# Antibody mutations at an acidic loop of a Streptococcus suis protein

A tryptophan in an acidic loop distinguished the binding site on the target, a DUF1642 domain-containing protein from Streptococcus suis. All structures and binding outcomes described here were computed rather than measured.

Target sequence: MDGYEIEREKLYTVEIPDPNCLDVVTFLCKENGKVFIGGDIFWDELPNYNWKKEPENQLTESEIKQDFEWAWQFREEV

Starting antibody Fv: VH: EVKLVESGGGLGQPGGSLRLSCATSGFTFSDHAINWARQPPGKALEWLGFIRSKALGGTTEYSASVKGRFTISRDNSQGILYLQMNTLRAEDSATYYCARFTNGEFAYWGQGTSVTVSS VL: DVLMTQTPLSLPVSLGDQASISCRFSQSPPYKNAYKRVEWYLQKSGQSPKLLIYKASNRASGVPDRFSGSGSGTDFTLKISRVEAEDLGVYYCFQRFQLPPTFGGGTKLEIK

Residues were numbered sequentially along each chain, and those labelled heavy or light belong to the antibody. Initially, heavy Phe50 and light Leu99 lay against target Trp43, while CDR-L1 covered the neighbouring strands. Each design was compared with the incumbent, the best design up to that point.

## Heavy Asp31Lys and light Tyr35Arg

Heavy Asp31Lys with light Tyr35Arg was predicted to diminish binding greatly. In CDR-H1, lysine kept the aspartate's contact with target Pro47. In CDR-L1, arginine replaced tyrosine's hydrogen bond and packing at target Glu31 with a salt bridge, while heavy Asn103 lost its backbone hydrogen bond to target Glu45. Added positive charge was apparently insufficient, even against an acidic surface.

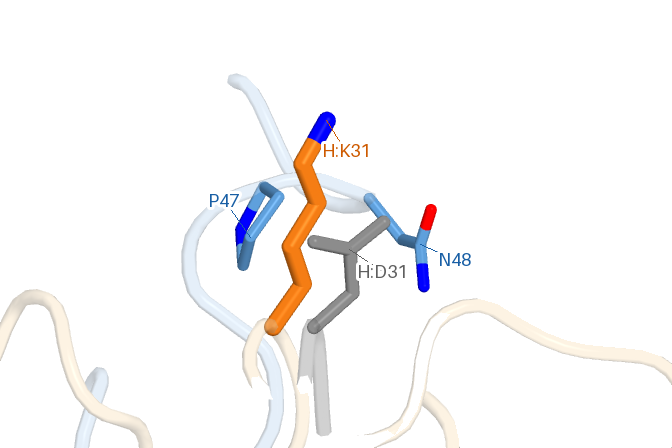
Heavy Asp31Lys beside target Pro47 and Asn48, with the old side chain gray, the new one orange and target residues blue. Throughout, dashed lines are the polar contacts of just the one model drawn; some don't hold up in repeat predictions, and the text doesn't count them.

## Light Arg37Trp and Gln98Tyr

Light Arg37Trp and Gln98Tyr gave a design far inferior by the score. The CDR-L1 arginine had formed salt bridges with target Asp40, Asp44 and Glu45 and bonded to the Ile41 backbone. Tryptophan merely rested on Asp40 and Ile41, probably leaving the acids uncompensated. Light position 98 lost only a marginal contact with target Trp43.

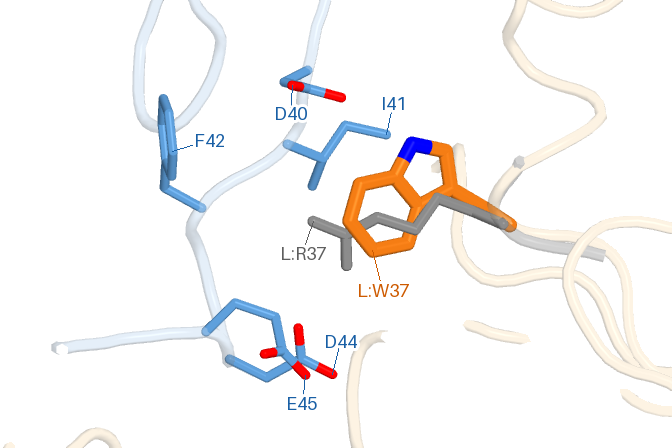
Light Arg37Trp with target Asp40, Ile41, Asp44 and Glu45.

## Heavy Phe50Tyr and light Asn33Leu

Predicted binding diminished sharply with heavy Phe50Tyr and light Asn33Leu. The complex could not be modelled reliably, so the new contacts were unknown. Light Asn33 had touched target Phe36 and Gly38 and hydrogen-bonded to the Gly39 backbone, a bond that leucine's side chain cannot make. Tyrosine added a hydroxyl to the ring that had met target Trp43.

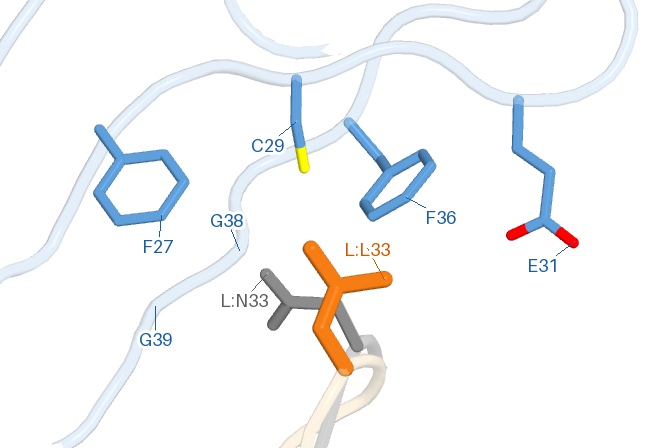
Light Asn33Leu with target Phe36, Gly38 and Gly39.

## Heavy Gly104Tyr and light Leu99Arg

Heavy Gly104Tyr and light Leu99Arg were predicted to boost binding, and both were carried forward. In CDR-L3, arginine preserved leucine's packing against target Trp43 while adding contact with Ile41, a salt bridge to Asp23 and a hydrogen bond to the Phe42 backbone. Its long stem and charged tip seemed suited to this mixed surface. The CDR-H3 tyrosine only grazed the target, where glycine had made no steady contact. Light Arg96 and Pro101 also engaged Trp43, although light Arg37 lost its links to target Ile41 and Asp44.

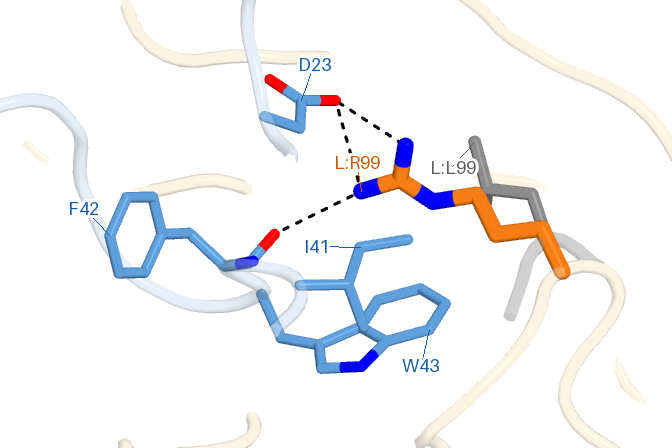
Light Leu99Arg with target Asp23, Ile41, Phe42 and Trp43.

## Heavy Leu56Tyr and Phe101Lys

By the score, heavy Leu56Tyr with Phe101Lys was inferior to the new incumbent. Both positions made only glancing contacts before and after. Elsewhere, heavy Arg52 lost its salt bridge to target Asp23 and light Arg99 left target Ile41, which may have outweighed the contacts gained.

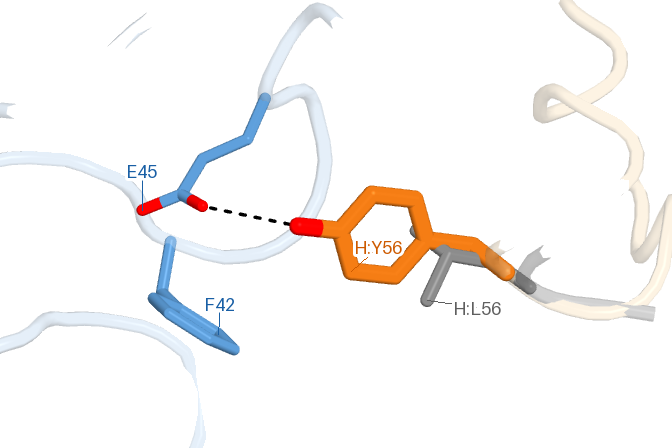
Heavy Leu56Tyr near target Phe42 and Glu45, with the old binder laid onto the new pose.

## Heavy Tyr104Asn and light Asn33Arg

Combining heavy Tyr104Asn with light Asn33Arg was predicted to diminish binding markedly. Arginine reached target Cys29 and formed salt bridges with Glu54 and Glu56, but gave up asparagine's hold on Phe36, Gly38 and Gly39. Light Tyr35 also left target Glu31, and heavy position 104 lost its faint contacts. A close fit against the glycine-rich strand may have mattered more than extra charge pairs.

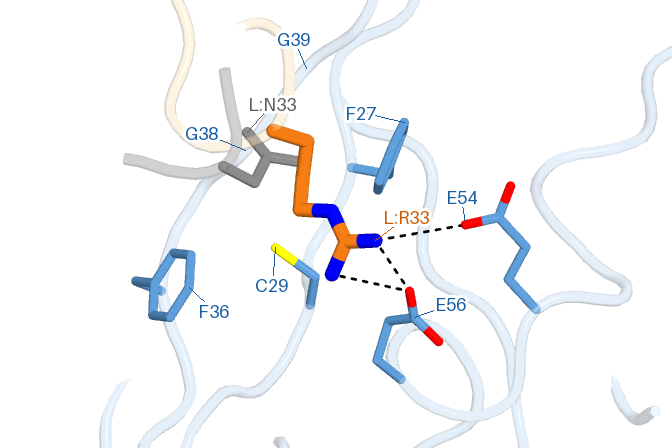
Light Asn33Arg with target Cys29, Phe36, Gly39, Glu54 and Glu56.

## Heavy Asp31Asn and Tyr104Gly

Heavy Asp31Asn with the reversion Tyr104Gly was inferior by the score. Asparagine settled against target Pro47, whereas aspartate had skimmed Asp44 and Glu45. Glycine lost tyrosine's marginal contacts with target Asp40, Tyr49 and Glu54. These small changes did not clearly explain the result.

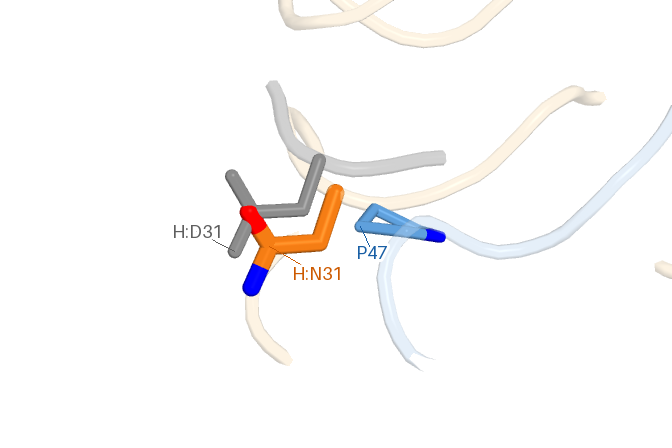
Heavy Asp31Asn near target Pro47, with the old binder superposed on the new pose.

## Heavy Asp31Phe and Phe101Asn

Heavy Asp31Phe and Phe101Asn greatly diminished predicted binding. Both original residues had only brushed the target's acidic loop, and no dependable model of the new complex emerged, leaving the cause unresolved.

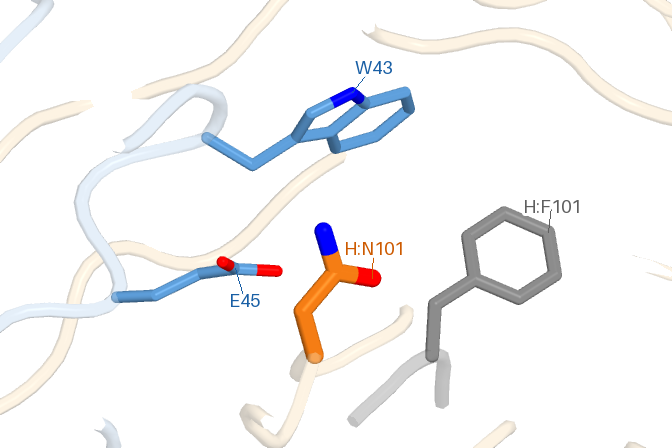
Heavy Phe101Asn with target Trp43 and Glu45.

## Light Lys36Asn and Arg96Leu

The design bearing light Lys36Asn and Arg96Leu was far inferior by the score. Leucine retained arginine's packing and backbone hydrogen bond with target Trp43, but asparagine lost lysine's salt bridge to target Glu56. Although light Lys55 took over that pairing, removing positive charges beside an acidic site was plausibly costly.

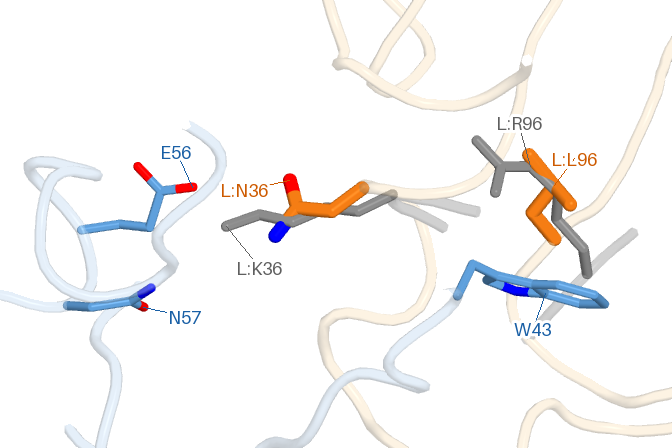
Light Arg96Leu and Lys36Asn with target Trp43, Glu56 and Asn57.

## Light Tyr31Phe and Pro101Ala

Light Tyr31Phe with Pro101Ala was superior by the score and became the incumbent. Phenylalanine kept tyrosine's position over target Gly38 and Gly39, where the absence of side chains lets a ring approach the backbone, and also reached Asp40. Alanine, like proline, touched target Trp43, which now met heavy framework Trp47 as well, perhaps because space had opened. Light Arg37 regained its bond to the target Ile41 backbone. Neither mutation was tested alone.

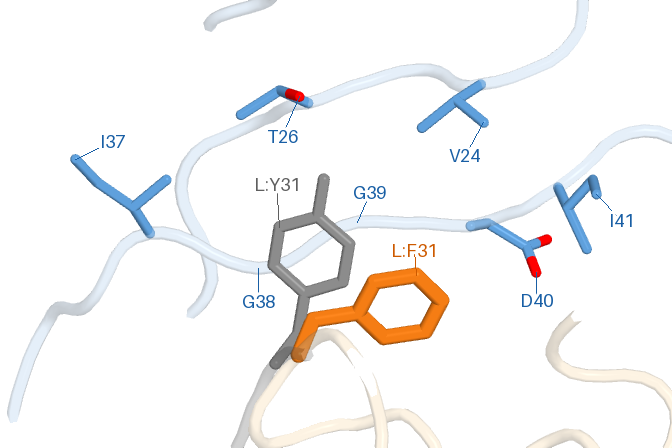
Light Tyr31Phe with target Gly38, Gly39 and Asp40.

## Heavy Tyr104Gln and light Arg37Tyr

Heavy Tyr104Gln plus light Arg37Tyr was predicted to diminish binding severely. Glutamine lost the ring's contact with target Tyr49. The light-chain tyrosine hydrogen-bonded to target Asp40 and the Ile41 backbone, but could not reproduce arginine's salt bridges to Asp40 and Glu45. As with tryptophan earlier, the result suggested that charge mattered here.

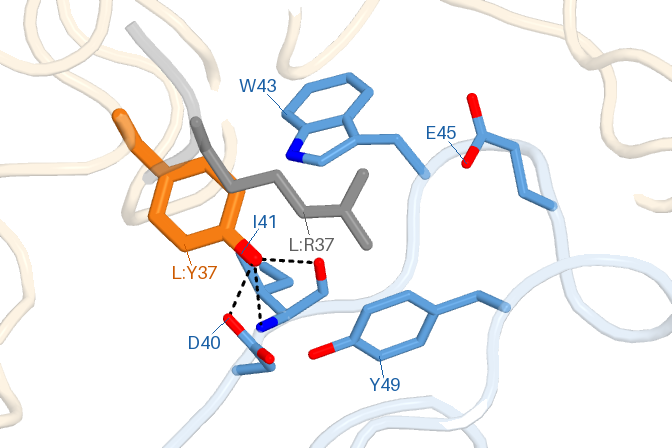
Light Arg37Tyr with target Asp40, Ile41, Glu45 and Tyr49.

## Heavy Asn103Asp and light Arg99Leu

By the score, heavy Asn103Asp with light Arg99Leu was far inferior. Heavy position 103 exchanged packing against target Tyr49 for a probably repulsive approach to Glu45. Leucine held target Trp43 but lost arginine's contacts with Asp23, Ile41 and Phe42. Heavy Arg52 and Ser53 also released target Asp44.

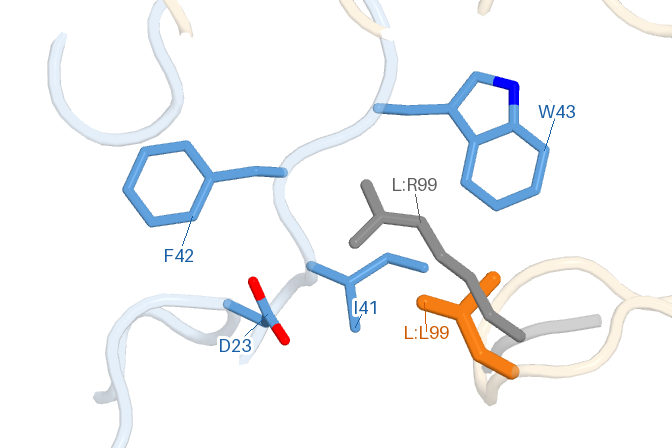
Light Arg99Leu with target Asp23, Ile41, Phe42 and Trp43.

## Heavy Ser53Ala and light Arg96His

Heavy Ser53Ala and light Arg96His left predicted binding essentially unchanged, and the incumbent stayed. Alanine lost serine's hydrogen bonds to target Asp44, possibly offset by a new one from the heavy Ala33 backbone. Histidine gave up the salt bridge to target Glu45 but kept the packing and backbone bond with Trp43.

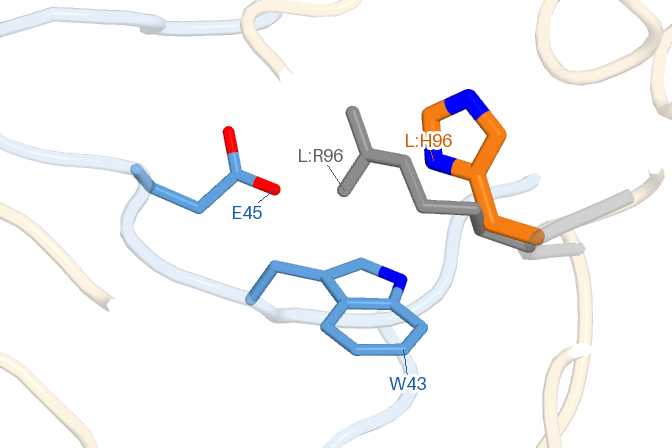
Light Arg96His with target Trp43 and Glu45.

## Heavy Thr102Ser and light Arg99Leu

Heavy Thr102Ser with light Arg99Leu was predicted to diminish binding. Serine, like threonine, scarcely reached the acidic loop, while leucine again kept only target Trp43. A second decline with this reversion, now beside a conservative partner, pointed to light Arg99 as a contributor.

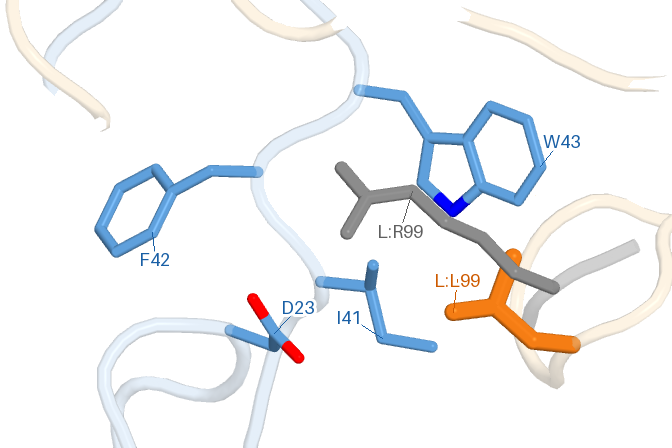
Light Arg99Leu beside target Asp23, Ile41, Phe42 and Trp43.

## Heavy Leu56Lys and light Lys32Leu

Heavy Leu56Lys with light Lys32Leu was predicted to boost binding, and both were retained. The CDR-H2 lysine kept leucine's contact with target Asp44 and extended to Phe42, without forming a salt bridge. The CDR-L1 leucine lay on target Phe36, as lysine had. Placing a cation near an acid and a hydrocarbon against a ring may each have helped, but their effects were not separated.

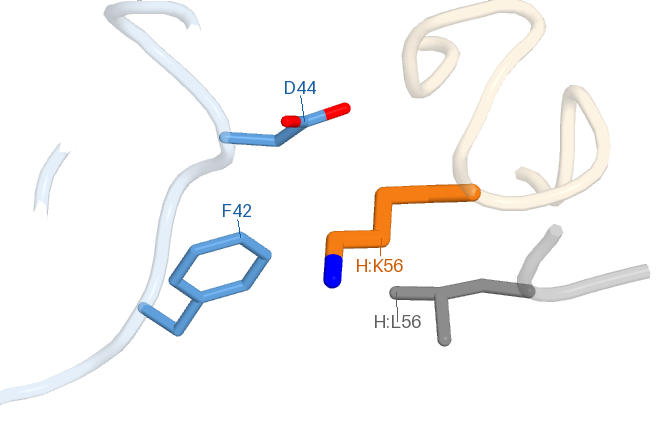
Heavy Leu56Lys with target Phe42 and Asp44.

## The accumulated mutations

The best design carried heavy Leu56Lys and Gly104Tyr with light Tyr31Phe, Lys32Leu, Leu99Arg and Pro101Ala. It was far superior to the start by the score, and its interface was modelled with confidence.

Final sequence: VH: EVKLVESGGGLGQPGGSLRLSCATSGFTFSDHAINWARQPPGKALEWLGFIRSKAKGGTTEYSASVKGRFTISRDNSQGILYLQMNTLRAEDSATYYCARFTNYEFAYWGQGTSVTVSS VL: DVLMTQTPLSLPVSLGDQASISCRFSQSPPFLNAYKRVEWYLQKSGQSPKLLIYKASNRASGVPDRFSGSGSGTDFTLKISRVEAEDLGVYYCFQRFQRPATFGGGTKLEIK

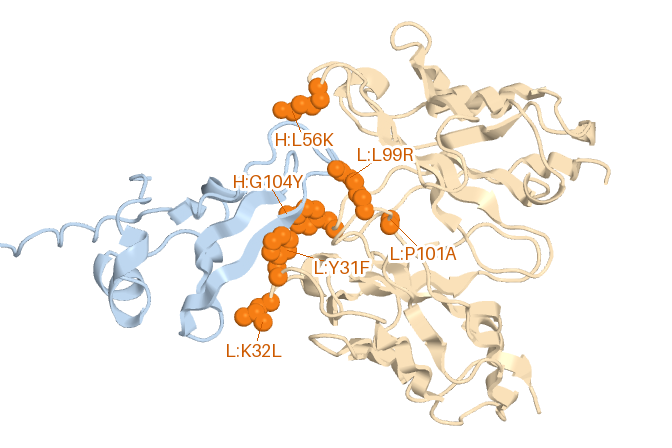
The final complex, with the target pale blue, the binder pale orange and side chains differing from the start as orange spheres.

## What the predictions favored

The predictions favored enclosing target Trp43 with aromatic heavy Trp47 and Phe50, the stems of light Arg96 and Arg99, and a small residue at light 101. Cations met the surrounding target acids: light Arg37 at Asp40 and Glu45, light Arg99 and heavy Arg52 at Asp23, light Lys36 at Glu31 and Glu56, and heavy Lys56 beside Asp44. Along the strands, the preferred light chain offered rings at 31 and 35, a hydrophobic residue at 32 and a compact hydrogen-bonding asparagine at 33.

Because mutations came in pairs, individual preferences remained inferences. The predictions disfavored designs with aromatics at light 37, leucine at light 99, arginine at light 33 or 35, neutral residues at both light 36 and 96, or an acid at heavy 103 beside target Glu45.